Substitutions in an antibody Fv against human STARD7

This site on StAR-related lipid transfer protein 7 (STARD7) posed a problem of mixed charge. A lysine-rich stretch of strand and loop lay beside a helix bearing acidic side chains, with nonpolar residues nearby. A binder had to cover both kinds of charge while replacing the hydrogen bonds they would otherwise make with water.

Target sequence: FQSSGVQHHPPEPKAQTEGNEDSEGKEQRWEMVMDKKHFKLWRRPITGTHLYQYRVFGTYTDVTPRQFFNVQLDTEYRKKWDALVIKLEVIERDVVSGSEVLHWVTHFPYPMYSRDYVYVRRYSVDQENNMMVLVSRAVEHPSVPESPEFVRVRSYESQMVIRPHKSFDENGFDYLLTYSDNPQTVFPRYCVSWMVSSGMPDFLEKLHMATLKAKN

Starting Fv: VH: QVQLQESGPGLVKPSETLSLTCTVSGGSISFYYWTWIRQPPGKGLEWIGYIYYSGETRYNPSLKSRATISVDTSKNQFSLKLSSVTAADTAVYYCAREGDSKSWDYFDSWGQGTLVTVSS VL: AIQMTQSPSSLSASVGDRVTITCRASQDIMTSLSWYQQKPGKAPKLLIYKASSLQSGVPSRFAGRGSGTDFTLTISSLQPEDFATYYCLQDNEYPWTFGQGTKVEIK

Computed backbone of the complex, before any changes:
Amino acid sequence: FQSSGVQHHPPEPKAQTEGNEDSEGKEQRWEMVMDKKHFKLWRRPITGTHLYQYRVFGTYTDVTPRQFFNVQLDTEYRKKWDALVIKLEVIERDVVSGSEVLHWVTHFPYPMYSRDYVYVRRYSVDQENNMMVLVSRAVEHPSVPESPEFVRVRSYESQMVIRPHKSFDENGFDYLLTYSDNPQTVFPRYCVSWMVSSGMPDFLEKLHMATLKAKN
Amino acid sequence: QVQLQESGPGLVKPSETLSLTCTVSGGSISFYYWTWIRQPPGKGLEWIGYIYYSGETRYNPSLKSRATISVDTSKNQFSLKLSSVTAADTAVYYCAREGDSKSWDYFDSWGQGTLVTVSS
Amino acid sequence: AIQMTQSPSSLSASVGDRVTITCRASQDIMTSLSWYQQKPGKAPKLLIYKASSLQSGVPSRFAGRGSGTDFTLTISSLQPEDFATYYCLQDNEYPWTFGQGTKVEIK
Repeated sequence: FQSSGVQHHPPEPKAQTEGNEDSEGKEQRWEMVMDKKHFKLWRRPITGTHLYQYRVFGTYTDVTPRQFFNVQLDTEYRKKWDALVIKLEVIERDVVSGSEVLHWVTHFPYPMYSRDYVYVRRYSVDQENNMMVLVSRAVEHPSVPESPEFVRVRSYESQMVIRPHKSFDENGFDYLLTYSDNPQTVFPRYCVSWMVSSGMPDFLEKLHMATLKAKN
Repeated sequence: QVQLQESGPGLVKPSETLSLTCTVSGGSISFYYWTWIRQPPGKGLEWIGYIYYSGETRYNPSLKSRATISVDTSKNQFSLKLSSVTAADTAVYYCAREGDSKSWDYFDSWGQGTLVTVSS
Repeated sequence: AIQMTQSPSSLSASVGDRVTITCRASQDIMTSLSWYQQKPGKAPKLLIYKASSLQSGVPSRFAGRGSGTDFTLTISSLQPEDFATYYCLQDNEYPWTFGQGTKVEIK
């Protein structure tokens, strides 16, 4: 699993530079869903489905990129600040590639069933290109078969690129998060709506607060 | 408890510049977003813009060419200048603080407001 | 800019009545909505943020509901101090925009 060079943050407040074309050659447009003081959220349809690709561009000036990067990687700390986590464990680490396989079990709002994810992640600090990258993709792993207790999320992809305003150890950075639904994902539409409308803003808030409280 | 107080001339002539200052007490101006909102007499509220304590600003597009918000952290104050005023700019002007959320914007503290009348 | 439409423009009610005010957005604003109370000659006061979260110090008779484009503020048992004008505000997309207001008057 390779980190991809997700592009640097745009200098503009609008996200309109990437097109998504359907099979008829028409460009699918990014629709702005949120435009807040610290982040913007866009979505666009995935052609031939009811699913969306999502993009978040965010900025923080009161925490360092290294703090923000490390807090997302620290599974024990995540369990302390994210009350929705039921289980979050590293199942396997490949020392050659630096890839990790995780099992994540999380609450969804009643009456939705709790869901679990098995995913590979990889992360890197690219000194030469002045960025940090986190990428994740759903996988199957023999040690974590599906359980009747949880709804298994079978496919998704995500990536985050973090660019410091100055250095990795000084306050201030931009990040670009891309998440793509997969047609094999079994999320009801109301779950996706909840995740975007309340789940994402609340998660970003809690992540920021957790980053502020973290000491390195 | 943070408290906000608007100050400035209550009467401004057409084509001149409206200038208001908001003084913050009971708390620091640092690390917050600070906002101007106005209300014409008998009418609704209009968001003018904000300033972050470090100087970053954002404005309502309807006022962007005429509005300037500035901050003076040493005096614990922020200010509004609105150029080329007309009678349509007559309003009660409020200063406000945005809540301490990074993902949600709401105004948790307001000044008492000051009426500015634009008249010859 | 996102247009916020409140209804009714005004209403008359008695102490003890249940009052419901609606706010409609011209596009999906998710839960990015707050409610404010303004009495004559006074600054607005925050009641509800994130569509349904009650601000500290606000009585529990105030409740916000909704998501997407349709939102309500309900006062479950109107008190004498609740006669005021109420505004919604969307914070989903710049510029932030307020509704036109709903005036709640004594019968």

All structures and effects described here were computed, not measured by experiment. The prefixes H: and L: mark the binder's heavy and light chains, and unprefixed residues belong to the target. Numbering is sequential along each chain. Each mutant was made from, and compared with, the best design so far.

Mutant 1. The binder was changed by H:Tyr52 to Ser in CDR-H2, where the tyrosine had grazed Thr61. Predicted binding was impaired, and the starting design was kept. The mutant could not be placed reliably on the target, so its contacts offered no explanation. The ring may have helped to shape the binding surface.

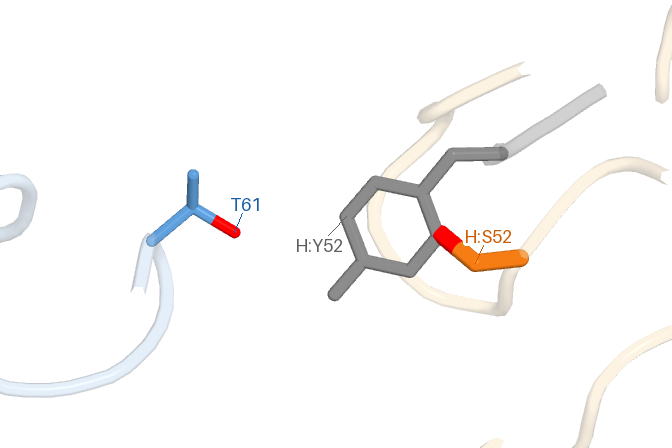
H:Tyr52 to Ser near Thr61, with the old side chain in gray, the new one in orange and target residues in blue. These views use one predicted model apiece and draw its polar contacts as dashes; some don't hold up in repeat predictions, and the text doesn't count them.

Mutant 2. H:Phe31 to Arg replaced a CDR-H1 residue that had no consistent contact with the target. Computed binding moved upward, and the substitution was carried forward. The arginine only brushed Leu212, too little to explain the gain, although a charged side chain may have suited the rim of the interface better than a nonpolar ring.

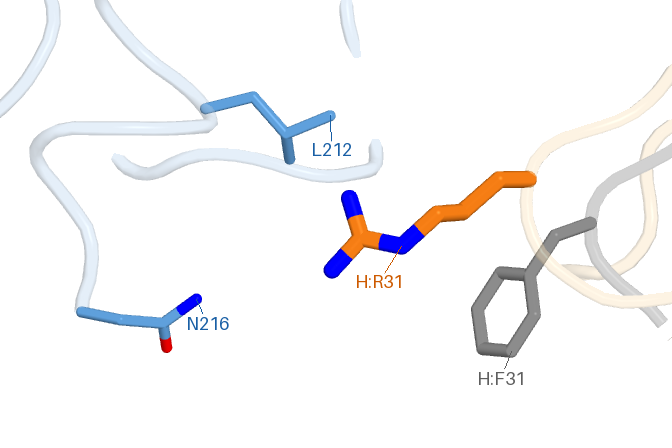
H:Phe31 to Arg, with Leu212 and Asn216.

Mutant 3. L:Lys50 to Met removed a CDR-L2 charge that was in marginal contact with Asp202. The modelled complex appeared far less stable, so lysine stayed. No dependable binding geometry emerged. The lysine had formed a salt bridge with Asp202 in the starting design, which suggested that its charge mattered in a way that the similarly shaped but neutral methionine could not reproduce.

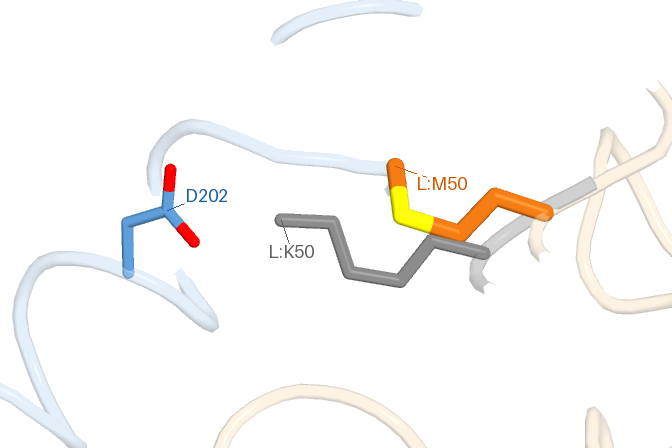
L:Lys50 to Met, with Asp202.

Mutant 4. L:Asn92 to Arg altered a CDR-L3 residue that hydrogen-bonded to the Val33 backbone, rested against Met34 and paired backbone to backbone with Asp35. A large impairment of predicted binding followed, and asparagine was retained. The mutant's position on the target was uncertain. Arginine was probably too long for such a close approach to the strand.

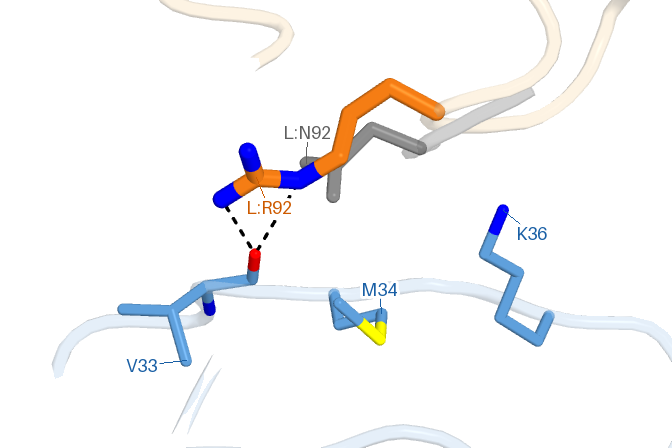
L:Asn92 to Arg, with Val33, Met34 and Lys36.

Mutant 5. L:Tyr94 to Asn shortened a CDR-L3 residue that lay against Asp35 and shared a backbone hydrogen bond with it. The predicted direction for binding was downward, and tyrosine was kept. Asparagine scarcely reached Asp35. New contacts appeared in CDR-H2, but the salt bridge from H:Asp105 to Lys37 was lost. The ring may have held its loop in place for backbone pairing.

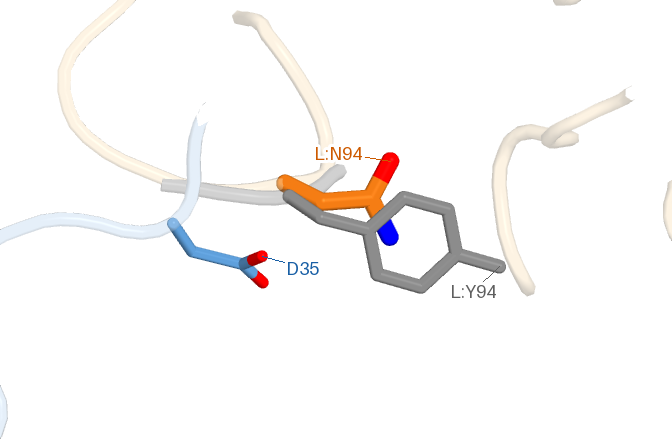
L:Tyr94 to Asn, with Asp35.

Mutant 6. L:Met30 to Phe changed a CDR-L1 side chain that sat against Val33, Met34, Val196 and Ser197. Carrying it, the modelled complex appeared far more stable, and this became the best design so far. Phenylalanine touched Val33, Met34, Trp194, Ser197 and Ser198, while L:Asp28 and L:Ser67 also reached Trp194. A broad, rigid ring plausibly covered this partly nonpolar patch better than a flexible chain.

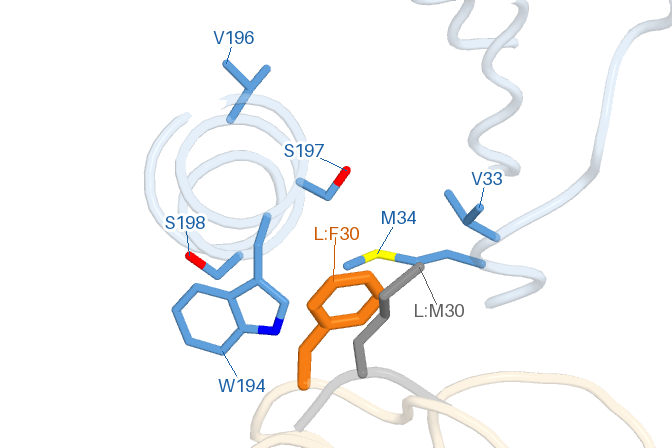
L:Met30 to Phe, with Val33, Met34, Trp194, Val196, Ser197 and Ser198.

Mutant 7. The binder was changed by H:Asp100 to Tyr in CDR-H3 and L:Glu93 to Ser in CDR-L3. The aspartate had no lasting target contact, and the glutamate leaned on Asp35. Binding was predicted to suffer, and neither substitution was kept. Tyrosine met His38, Glu205, His208 and Met209, with a hydrogen bond to His208, while serine only skimmed Val33 to Asp35. The binder shifted, and H:Ser101 lost its hydrogen bonds to Lys37 and Glu205. That disturbance may have outweighed the new packing, but either substitution could have been responsible.

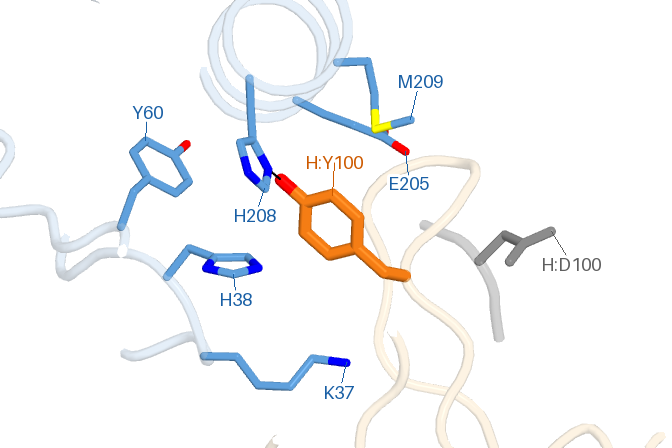
H:Asp100 to Tyr, with the old binder laid onto the new pose beside Lys37, His38, Tyr60, Glu205, His208 and Met209.

Mutant 8. H:Arg58 to Glu reversed a CDR-H2 charge that formed a salt bridge with Asp35 but also lay near the positive Lys40. Computed binding showed no clear movement, and arginine stayed. Glutamate made only a glancing contact with His8. Losing the attraction to Asp35 and relieving the repulsion from Lys40 may have roughly cancelled.

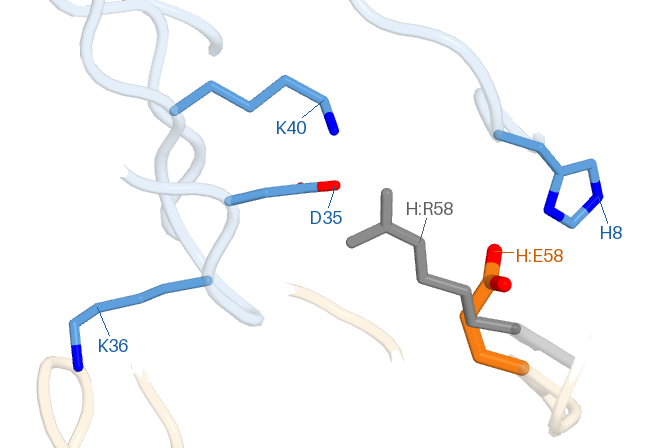
H:Arg58 to Glu, with His8, Asp35, Lys36 and Lys40.

Mutant 9. H:Asp100 to His was paired with L:Phe30 to Ile. The aspartate had no regular partner on the target, whereas the ring spanned Val33, Met34, Trp194, Ser197 and Ser198. The modelled complex appeared much less stable, and both were dropped. Histidine contacted Met209, isoleucine contacted Met34, Val196 and Ser197, and H:Ser101 again lost its hydrogen bonds. Poorer coverage by the smaller, branched isoleucine and disruption of CDR-H3 were both plausible causes, and they could not be separated.

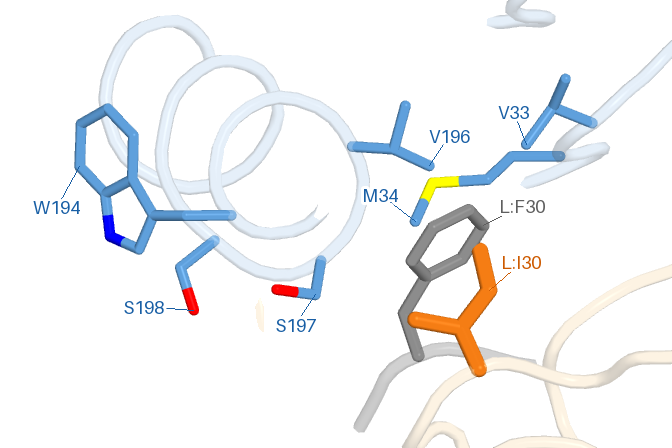
L:Phe30 to Ile, with Val33, Met34, Trp194, Val196, Ser197 and Ser198.

Mutant 10. H:Lys102 to Ser trimmed a CDR-H3 residue that lay along His38, Tyr60 and His208, formed a salt bridge with Asp62 and hydrogen-bonded through its backbone to Glu205. Essentially no net effect on binding was predicted, and the substitution was not adopted. Serine still touched His38 and His208 and hydrogen-bonded to the latter, while H:Trp104 gained a hydrogen bond to Glu205. These may have compensated for the salt bridge, or the bridge may have contributed little.

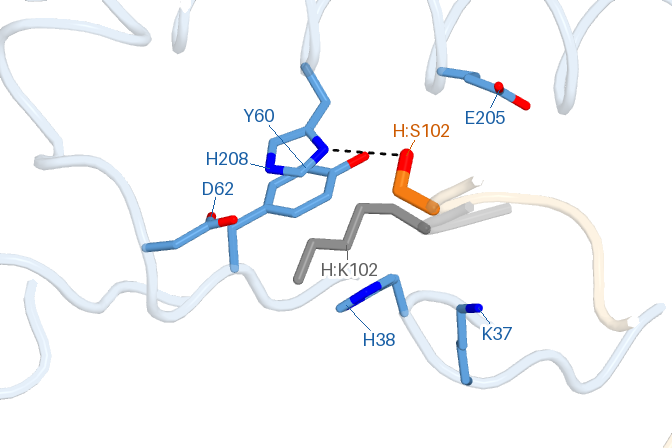
H:Lys102 to Ser, with Lys37, His38, Tyr60, Asp62, Glu205 and His208.

Mutant 11. H:Asp100 to Trp and H:Lys102 to His put rings in place of the unengaged aspartate and the lysine that bridged to Asp62. Predicted binding went down, and neither was carried forward. Tryptophan rested on Met209. Histidine hydrogen-bonded to His38 and lay against it, Glu205, His208 and Met209. Across the interface, L:Phe30 lost Met34 and Trp194, so the added bulk may have unsettled the light chain, though neither substitution was tested alone.

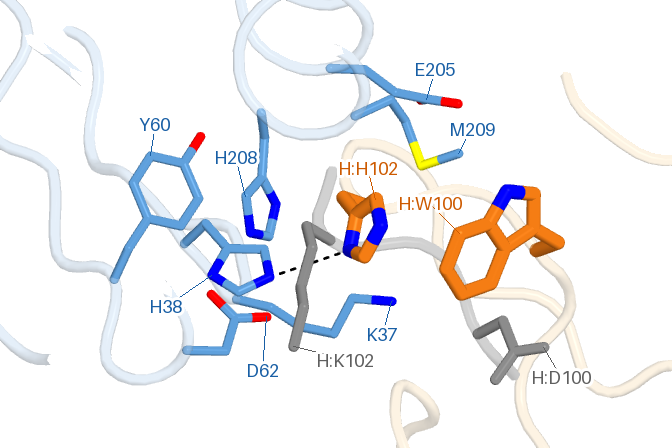
H:Asp100 to Trp and H:Lys102 to His, with His38, Asp62, Glu205, His208 and Met209 among the residues drawn.

Mutant 12. H:Ser101 to Arg was combined with H:Lys102 to Leu in CDR-H3. The serine had hydrogen-bonded to Glu205 and, through its backbone, to Lys37, while the lysine's partners included His38, Asp62 and His208. Carrying both, the modelled complex appeared slightly more stable and became the best design so far. Arginine formed salt bridges with Asp202 and Glu205. Leucine lay against His38 and took over the backbone bond to Lys37. Charge pairing with the acidic helix was a likely contributor, but the small gain belonged to the pair.

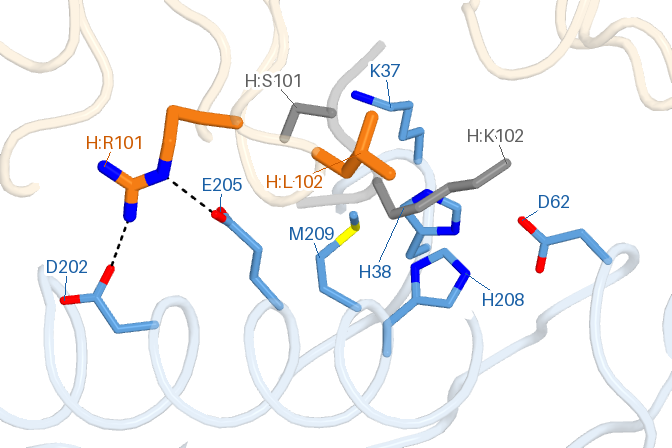
H:Ser101 to Arg and H:Lys102 to Leu, with Lys37, His38, Asp62, Asp202 and Glu205 among the residues drawn.

Mutant 13. The binder was changed by L:Asn92 to Phe, where asparagine still hydrogen-bonded to the backbones of Val33 and Asp35. Predicted binding was severely impaired, and the substitution was discarded. As with arginine here, no trustworthy arrangement of the complex was obtained. Together, these mutants suggested that the strand needed a compact polar partner and left little room for bulk.

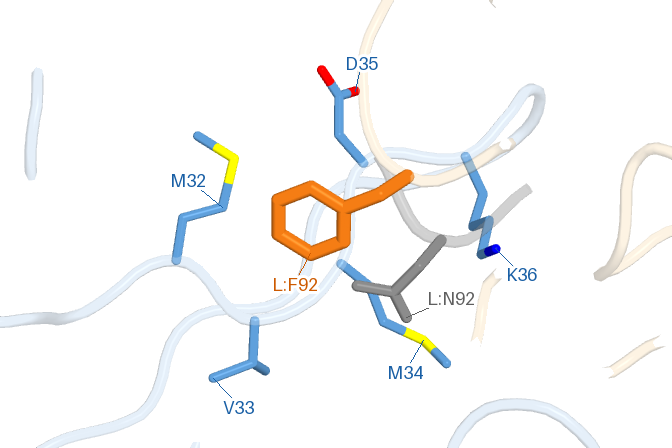
L:Asn92 to Phe, with Met32, Val33, Met34, Asp35 and Lys36.

Mutant 14. L:Phe30 to Met put back the starting residue where the ring now touched Val33, Val196 and Ser197. The computed direction for binding was downward, and phenylalanine was retained. Methionine reached the same residues and Met34 as well, so the contacts did not explain the result. Because the ring no longer touched Trp194, its advantage more likely lay in shape or rigidity than in that particular contact.

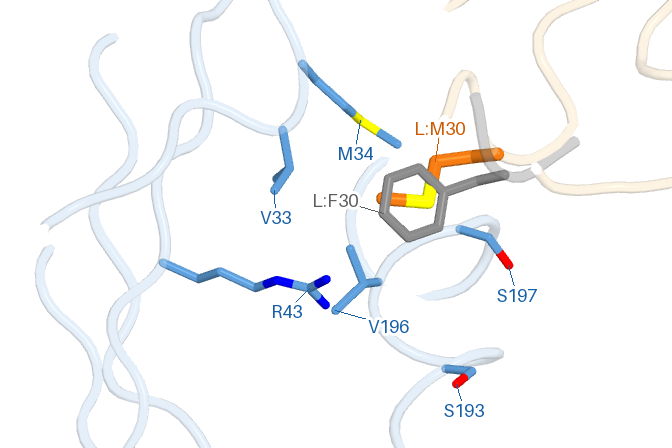
L:Phe30 to Met, with Val33, Met34, Arg43, Ser193, Val196 and Ser197.

The best design overall was mutant 12, which carried H:Phe31 to Arg, H:Ser101 to Arg, H:Lys102 to Leu and L:Met30 to Phe. It was predicted to bind far better than the starting Fv, and its interface was modelled with confidence.

Final Fv: VH: QVQLQESGPGLVKPSETLSLTCTVSGGSISRYYWTWIRQPPGKGLEWIGYIYYSGETRYNPSLKSRATISVDTSKNQFSLKLSSVTAADTAVYYCAREGDRLSWDYFDSWGQGTLVTVSS VL: AIQMTQSPSSLSASVGDRVTITCRASQDIFTSLSWYQQKPGKAPKLLIYKASSLQSGVPSRFAGRGSGTDFTLTISSLQPEDFATYYCLQDNEYPWTFGQGTKVEIK

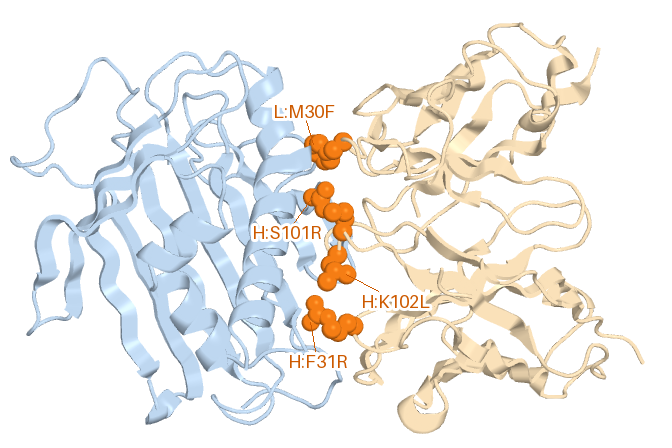
The whole final complex, with the target in pale blue, the binder in pale orange and the side chains that differ from the start as orange spheres.

The predictions favored a binder that matched each part of the site with its own chemistry. At the patch around Val33 and Ser197, they preferred the aromatic L:Phe30 to methionine. Along the strand, they preferred the compact, hydrogen-bonding L:Asn92 and the ring of L:Tyr94. Opposite Asp202 and Glu205, they favored positive charge, strongly at L:Lys50 and tentatively at H:Arg101, which was tested only alongside H:Leu102. They also favored H:Tyr52 near Thr61 and Asp62, and H:Arg31 at the rim. In the final model, L:Asp91 paired with Lys36, and H:Glu98 and H:Asp105 paired with Lys37, although these acidic residues were never varied.

Glutamate in place of H:Arg58 and serine in place of H:Lys102 were tolerated. The predictions argued against adding bulk at L:Asn92, neutralizing L:Lys50, or exchanging H:Tyr52 or L:Tyr94 for small polar residues. Rings in place of H:Asp100 also warranted caution: each added target contacts, yet each came in a double mutant with weaker predicted binding.